# Swapping side chains on a minibinder for an ASCH domain protein

The surface this binder covers, on an ASCH domain-containing protein from Alphaproteobacteria, has a varied chemistry. A helix displays acidic side chains among nonpolar ones, a neighboring loop is rich in aromatic rings, and other loops carry lysine, arginine and exposed backbone.

Target sequence: MTDDLPEIAPSVRQPWAWAIIHGGKDVENRSAAAVRHGMRPGRIAIHAAKGLTRAEYEDARDVMVRIGVACPHPSDLIRGAVIGSVTVTAVVNASDSPWFFGPRGLVLADPKDCDPIPARGALGFFRWFGGGEPLLAAPLMRHWPNGPHPGARAVSPPTAPTPDLFREAPG

Starting binder, 77 residues: QRERTREDDIAILEIYMRRIRRYAANGGSPGSSDDEWYSDDDDDDAAMAALARAASLDEGNDDNPLAYIRRRLAALQ

Folding the sequences together gives this model.
Amino acid sequence: MTDDLPEIAPSVRQPWAWAIIHGGKDVENRSAAAVRHGMRPGRIAIHAAKGLTRAEYEDARDVMVRIGVACPHPSDLIRGAVIGSVTVTAVVNASDSPWFFGPRGLVLADPKDCDPIPARGALGFFRWFGGGEPLLAAPLMRHWPNGPHPGARAVSPPTAPTPDLFREAPG
Amino acid sequence: QRERTREDDIAILEIYMRRIRRYAANGGSPGSSDDEWYSDDDDDDAAMAALARAASLDEGNDDNPLAYIRRRLAALQ
């Protein structure tokens, strides 16, 4: 489960982090500078970054639709946490993967999810530590306006009950 | 499992270029708005910010992601 997670992670924005663990995203794009500063083959954790804007979500969803991957609703994307691990098998400067735009790619294999562990992000490959702020409830993002509207975010984060949050089996 | 076309590949690369340009236009961020809940900048980690900074490099520099994407687009067209 969460034991034996790699100590080193990059931060990856959602929904790209979800795509690595669940969506078949087999390459992660990085600058040549990031690779020079220590990105190399090995097992890594995937930290889902906290930041997400509507424009970034919609761009990623548009890419995923064209690849043939169903992107989760933004309210279902876990952020500010380690969400799994994956093996970097190679670092490349060219790839036929639709996930690759360069200039460097971390080739990914063997993704595994974990129970999310809240953690702060950082630049590059970094040593992560569990802890930090709790994840915000997902429903607030379904109401992001195309511009400032702080009042619209007052909608309760929990939506419908589950077996823990909803009425049926845990999801 | 829809089969991906050449037109899909072009559109995907254009979306990637748009993302990089948006980060570059906003100083290495995704276009900060009042919508952002997570204002701790150490979580706005930096992969796209680094790519946006590299987008200012010479067109011939292989670290420039826009130059790379343009070459990929030219090869598809």

The binder's first helix lies against the target's Asp59, Val63 and Arg66. A long, acidic binder loop then passes the target's Lys50 and Arg120, and two more helices meet the target around Phe101.

Every structure and binding outcome here comes from prediction, and none has been measured. Each trial makes several swaps in the baseline, the best design so far, and only an improvement is carried forward.

## Trial 1: A11I + D42E

With A11I + D42E, predicted affinity is about the same, so the baseline stays. The binder's Ile11 rests against the target's Arg66 as alanine did, with no new partner for its extra bulk. In the binder's loop, Asp42 only grazes the target's Arg120 and Gly121, so little is lost when the longer glutamate finds no lasting contact.

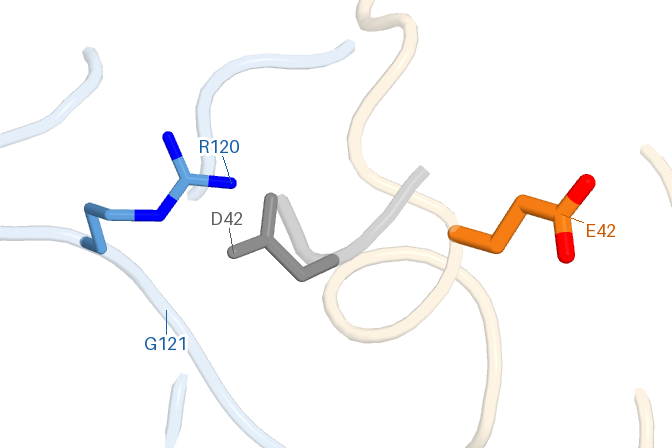
D42E near the target's Arg120 and Gly121, with the old side chain gray, the new one orange and target residues blue. Each close-up shows one of several predicted models, with close polar atoms joined by dashes; the text follows the consensus of the predictions, so the two can differ.

## Trial 2: D44E + P65E + R72Q

The D44E + P65E + R72Q design is predicted to bind more weakly and is dropped. Binder positions 44 and 72 give up faint contacts, the first with the target's Arg13 and the second with its Ser95 and Phe100. The new Glu65 leans on the target's Pro103, but the binder shifts, and its Arg19 and Arg22 lose their salt bridges to the target's Glu56. That disturbance may matter more than any local change.

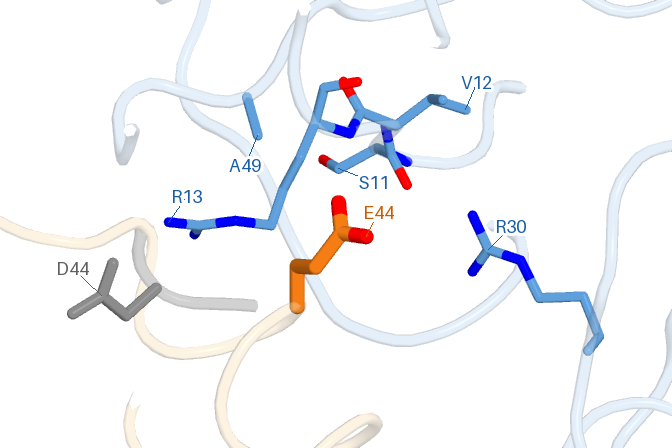
D44E near the target's Ser11, Arg13 and Ala49, with the old binder laid onto the new pose.

## Trial 3: R4P + A50S + D62P

R4P + A50S + D62P is predicted to be harmless, but brings no improvement to keep. Proline at binder position 4 gives up arginine's packing against the target's Pro98, while the hydroxyl of the new Ser50 forms a hydrogen bond with the target's Ser31. Binder position 62 stays on the fringe of the interface. The small gains and losses may cancel.

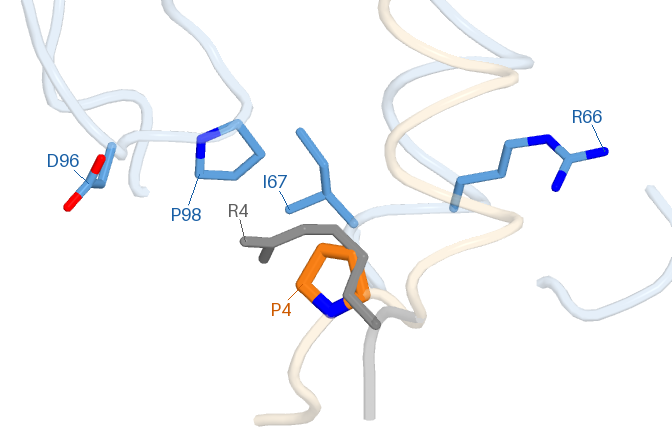
R4P beside the target's Arg66, Ile67 and Pro98.

## Trial 4: D35V + Y38W

Predicted affinity hardly moves with D35V + Y38W, and the baseline holds. The binder's Tyr38 only brushes the target's Arg79, whereas the larger tryptophan packs against the target's Leu52, Arg79, Met141 and Trp144 and hydrogen-bonds to the Leu52 backbone. The new Val35 also reaches the target's Thr53. The contacts don't explain why this richer interface earns nothing.

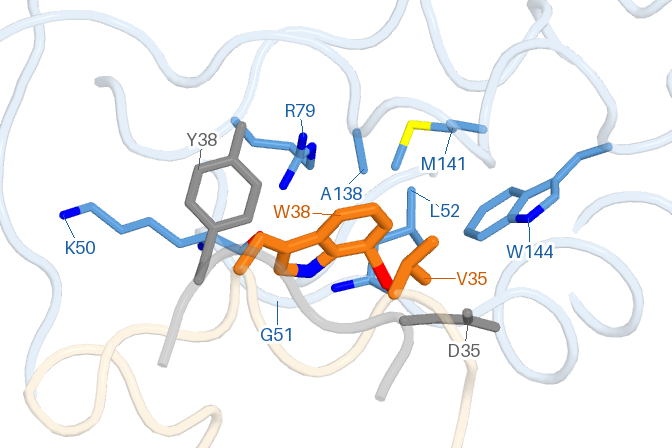
Y38W and D35V, with the target's Leu52, Arg79, Met141 and Trp144.

## Trial 5: D8N + A50V

The D8N + A50V design is predicted to bind about as tightly as the baseline, which remains in place. The binder's Asp8 forms a salt bridge with the target's Arg66, and neutral asparagine replaces it with a hydrogen bond while keeping the packing. The charge therefore seems dispensable. Valine at binder position 50, like alanine, only skims the target near Ser31.

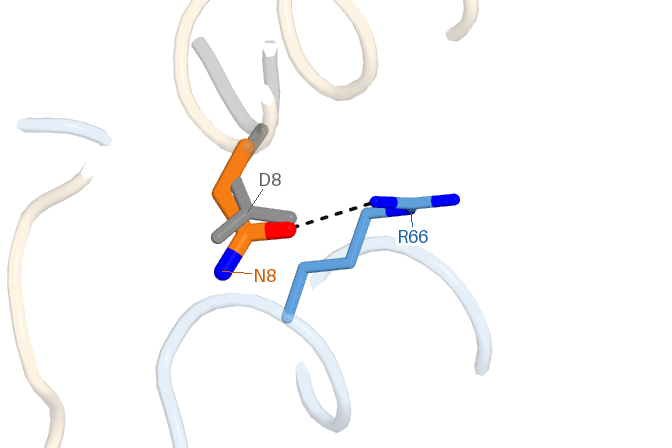
D8N next to the target's Arg66.

## Trial 6: D34E + D40S

With D34E + D40S, predicted affinity is higher, and this design becomes the baseline. Neither acid at binder position 34 holds a steady contact. At position 40, serine gives up aspartate's salt bridge to the target's Arg120 and sits lightly by its Lys50 and Gly51.

The new bonds appear elsewhere: the binder's Tyr23 hydrogen-bonds to the target's Arg13, and the binder's Asp44 to the backbone of the target's Lys50. Removing one charge from a crowded acidic loop may help it settle. However, both bonds also appear in trial 1 without benefit, so they are not a full explanation.

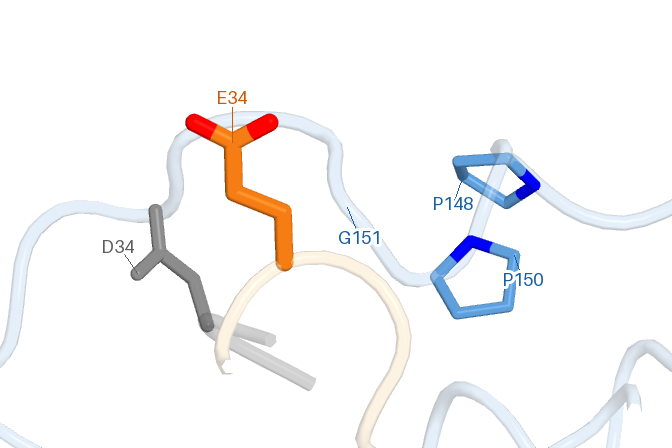
D34E with the target's Pro148, Pro150 and Gly151.

## Trial 7: D43K + L51P

D43K + L51P is predicted to be harmful and is discarded. The binder's Leu51 nestles among the target's Ser31, Phe101 and Pro103, and its Asp43 lies against the target's Ala122 and Leu123. Neither replacement keeps a stable contact, and the binder moves. Proline may distort the second helix, while lysine brings positive charge toward a basic region of the target. Either could be responsible.

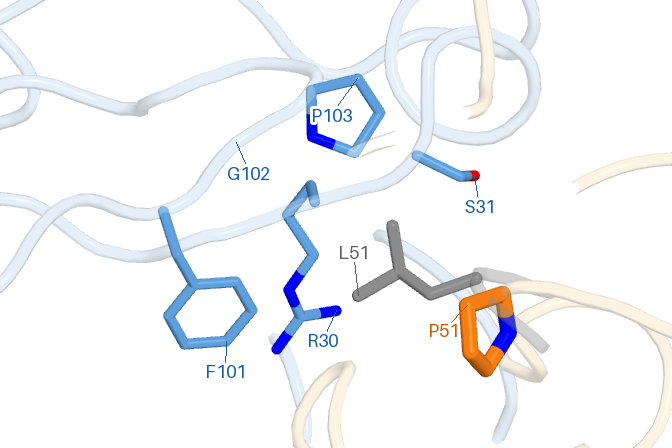
L51P near the target's Ser31, Phe101 and Pro103.

## Trial 8: D35E + E36Q + Y68V

The D35E + E36Q + Y68V design is predicted to bind more tightly and takes over as the baseline. In the binder's third helix, Tyr68 lies against the target's Phe100 and Phe101, while the smaller valine meets Pro103 instead. In the binder's loop, Glu35 stays peripheral, and neutral Gln36 packs against the target's Thr53, which glutamate only grazed.

The binder's Asp44 also gains a salt bridge to the target's Arg13, though its Arg19 loses one to the target's Glu56. A better-seated loop is a plausible reason for the gain, but no single swap can take the credit.

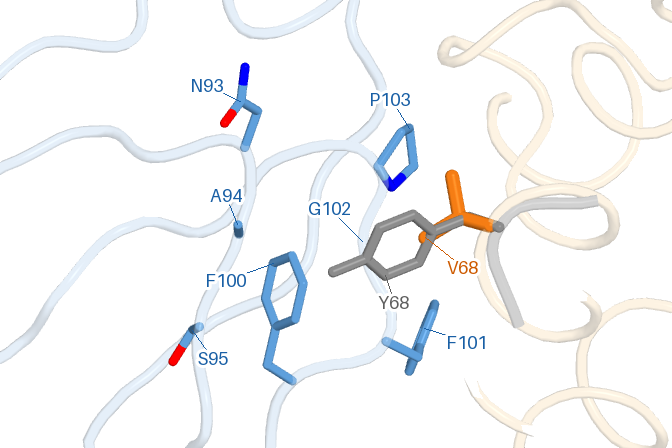
Y68V beside the target's Phe100, Phe101 and Pro103.

## Trial 9: D44Y + I69V

Predicted affinity is much lower with D44Y + I69V, so neither swap stays. In the baseline, the binder's Asp44 pairs with the target's Arg13, touches Ala49 and hydrogen-bonds to the backbone of Lys50 and Gly51. Bulky, uncharged tyrosine does none of this, and the binder's nearby Asp41 loses its salt bridge to the target's Lys50. Val69 keeps isoleucine's contact with the target's Phe101, making position 44 the likelier cause.

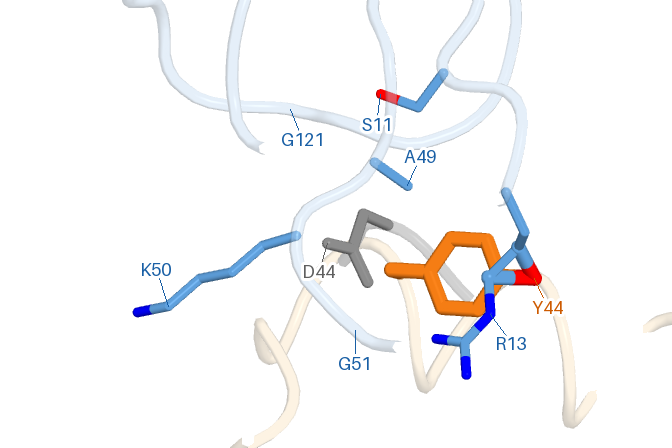
D44Y with the target's Arg13, Ala49, Lys50 and Gly51.

## Trial 10: Q36S + A47F

The binder carrying Q36S + A47F is predicted to bind more weakly and is set aside. Phenylalanine at position 47 extends alanine's contact with the target's Arg30 to Asn29 and Phe101. The short Ser36, however, lets go of the target's Thr53, and the binder's Asp41 loses bonds to the target's Lys50 and Arg120. Extra packing from the helix apparently cannot offset a loosened loop.

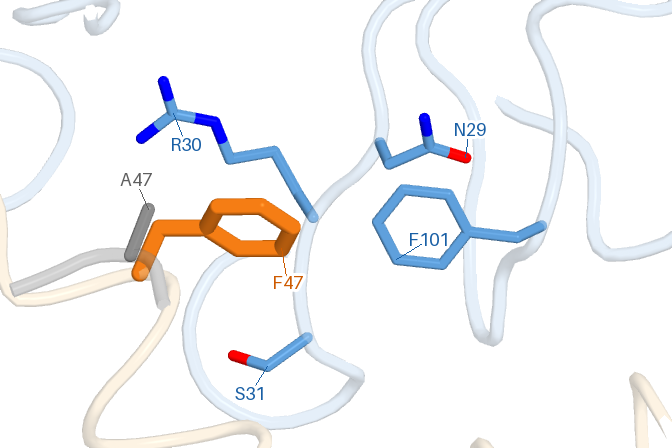
A47F near the target's Asn29, Arg30 and Phe101.

## Trial 11: Y38N + D42N + L51K

Y38N + D42N + L51K is predicted to be very harmful, and the baseline stands. The binder's Tyr38 now packs against the target's Lys50 and Leu135 and pairs backbone to backbone with Leu52, while its Asp42 bonds to the target's Lys50 and Gly121. The asparagines lose all of this. Lysine at binder position 51 abandons the target's Phe101 and Pro103, a nonpolar patch that probably suits a charge poorly. The pose shifts too, pulling the binder's Tyr16 off the target's Trp16 and Trp99.

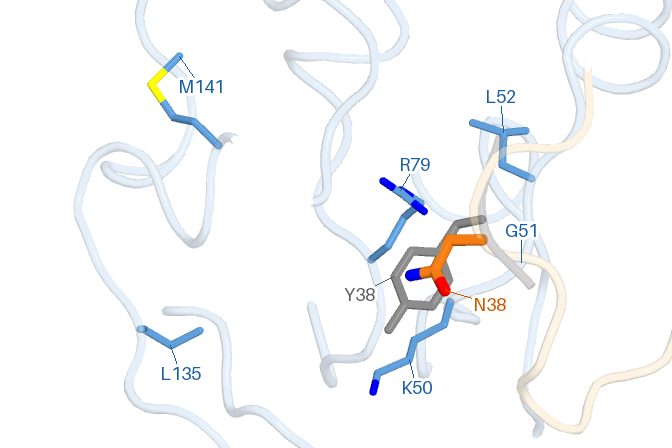
Y38N with the target's Lys50, Leu52 and Leu135.

## Trial 12: D42A + D44E

D42A + D44E leaves predicted affinity essentially unchanged and is not adopted. Alanine at binder position 42 loses the bonds to the target's Lys50 and Gly121, which suggests they are expendable. The binder's Glu44 gives up the salt bridge to the target's Arg13, yet still touches Ala49 and hydrogen-bonds to the Lys50 backbone. A restored salt bridge between the binder's Arg19 and the target's Glu56 may help compensate.

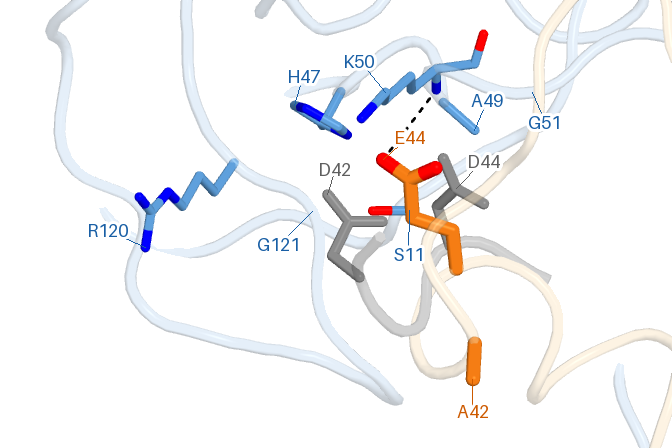
D44E and D42A near the target's Ala49, Lys50 and Gly121.

## Trial 13: Y23D + P65Y

The Y23D + P65Y design is predicted to bind far more weakly and goes no further. The binder's Tyr23 hydrogen-bonds to the target's Arg13 and Glu56. Aspartate contacts neither, plausibly because it is too short and is repelled by Glu56. The new Tyr65 spreads over the target's Phe101, Gly102 and Pro103, where proline met only Pro103, but the binder shifts and its Pro30 leaves the target's Arg13 and Thr53.

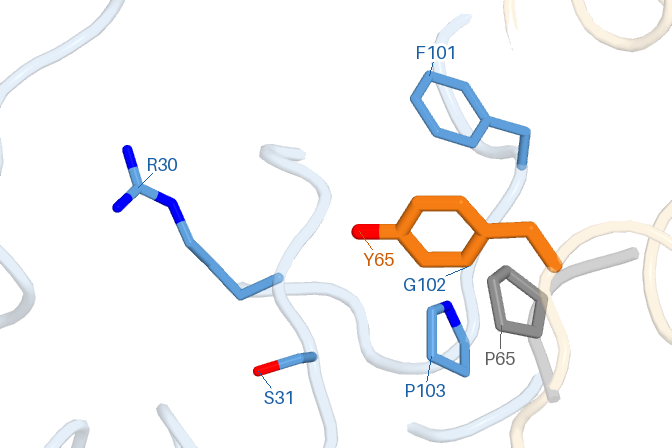
P65Y beside the target's Phe101, Gly102 and Pro103.

## Trial 14: R4M + I20Y + D44H

With R4M + I20Y + D44H, predicted affinity is far lower, and the baseline is retained. The binder's Met4 only skims the target's Ile67 and Pro98, where arginine packed, and its Tyr20 loses isoleucine's contact with the target's Phe101. Histidine at 44 hydrogen-bonds to the target's Arg13 but lacks aspartate's salt bridge and hold on the backbone. With all three sites weakened and the pose altered, the cause cannot be narrowed down.

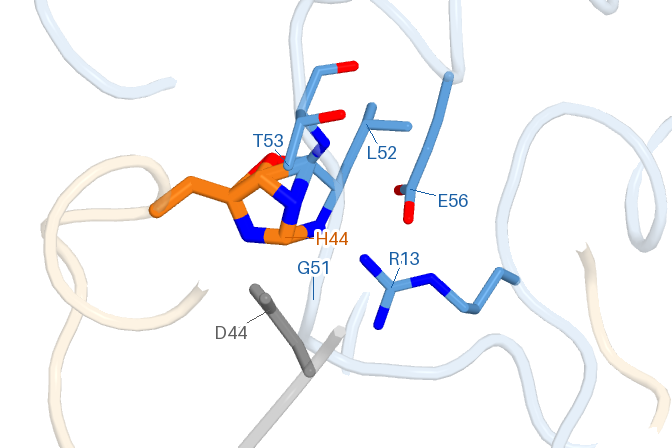
D44H near the target's Arg13, Gly51 and Glu56, with the old binder laid onto the new pose.

## Trial 15: D44E + A50T + I69S

D44E + A50T + I69S is predicted to be harmful and is left behind. The binder's Glu44 again holds the target's Lys50 backbone but loses Arg13, and its Thr50 remains at the margin. Small, polar Ser69 scarcely reaches the target's Phe101, against which isoleucine packed. Since D44E is tolerated in trial 12, this lost nonpolar contact is a reasonable suspect, although the binder's Asp41 also loses bonds.

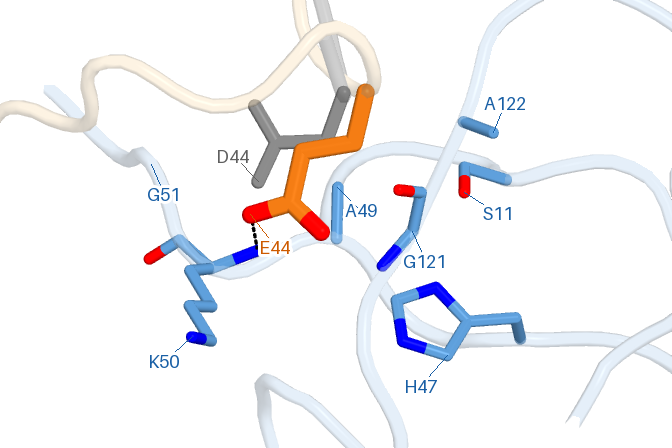
D44E with the target's Ala49, Lys50 and Gly121.

## Trial 16: D41H + L51Y

The binder with D41H + L51Y is predicted to bind much more weakly and is rejected. Its Asp41 forms salt bridges with the target's Lys50 and Arg120, whereas the mostly neutral histidine makes no lasting contact. Tyrosine at binder position 51 still covers the target's Phe101 and Pro103, trading Ser31 for a hydrogen bond to the Gly102 backbone. The missing acid looks like the larger problem.

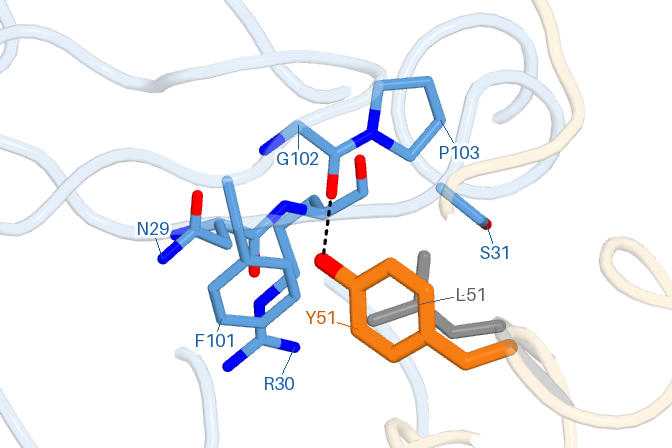
L51Y near the target's Phe101, Gly102 and Pro103.

## Trial 17: Y38Q + D63T

Predicted affinity is lower with Y38Q + D63T, so the baseline stays. Glutamine at binder position 38 loses tyrosine's hold on the target's Lys50, Leu52 and Leu135, and the neighboring Trp37 loses its own backbone bond to Leu52. The binder's Thr63 still touches the target's Ala32 but, being uncharged, cannot replace aspartate's salt bridges to Arg36 and Arg104. Both swaps may contribute.

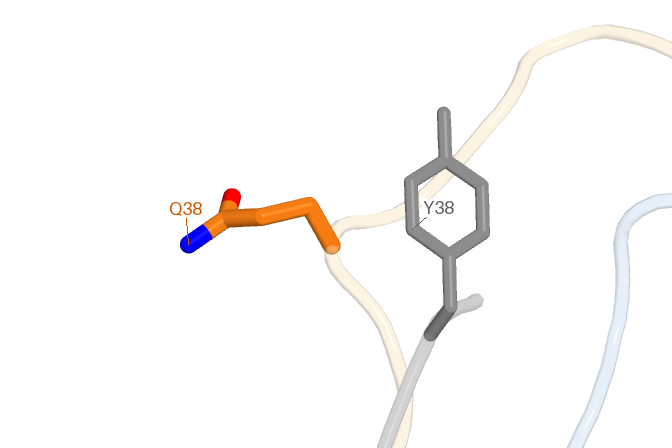
Y38Q, with the old binder laid onto the new pose and no target residue close enough to draw.

## The final design: D34E + D35E + E36Q + D40S + Y68V

The best design overall is the one from trial 8, which includes the swaps of trial 6. It is predicted to bind more tightly than the starting binder.

Final sequence: QRERTREDDIAILEIYMRRIRRYAANGGSPGSSEEQWYSSDDDDDAAMAALARAASLDEGNDDNPLAVIRRRLAALQ

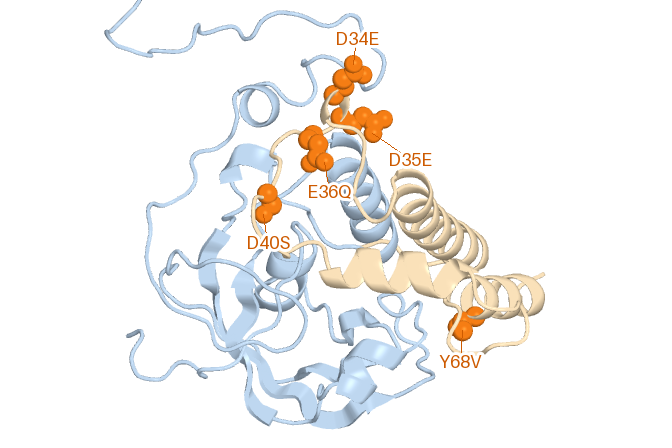
The final complex, with the target pale blue, the binder pale orange and side chains that differ from the start as orange spheres.

## What this target wants from a binder

Because the swaps come in groups, lessons about single positions are inferences. In the binder's long loop, the predictions favor well-placed acids over sheer negative charge: Asp41 between the target's Lys50 and Arg120, and an acid at 44, preferably aspartate, by the target's Arg13 and Lys50 backbone. The acids at binder positions 36, 40 and 42 appear dispensable.

They also favor aromatic anchors. The binder's Tyr23 links the target's Arg13 and Glu56, and a ring at binder position 38 covers the target's Lys50 and Leu135. The binder's Tyr16 and Trp37 pack extensively, though neither is tested by a swap.

Around the target's Phe101 and Pro103, the predictions favor modest nonpolar side chains, namely the binder's Ile20, Leu51, Pro65, Val68 and Ile69. Nearby, the binder's Asp63 complements the target's Arg36 and Arg104.

The changes to avoid are those that accompany lower predicted affinity: rings in place of the acids at binder positions 41 and 44, smaller polar residues at 23 and 38, and polar groups, bulky rings or a new proline in that nonpolar cluster.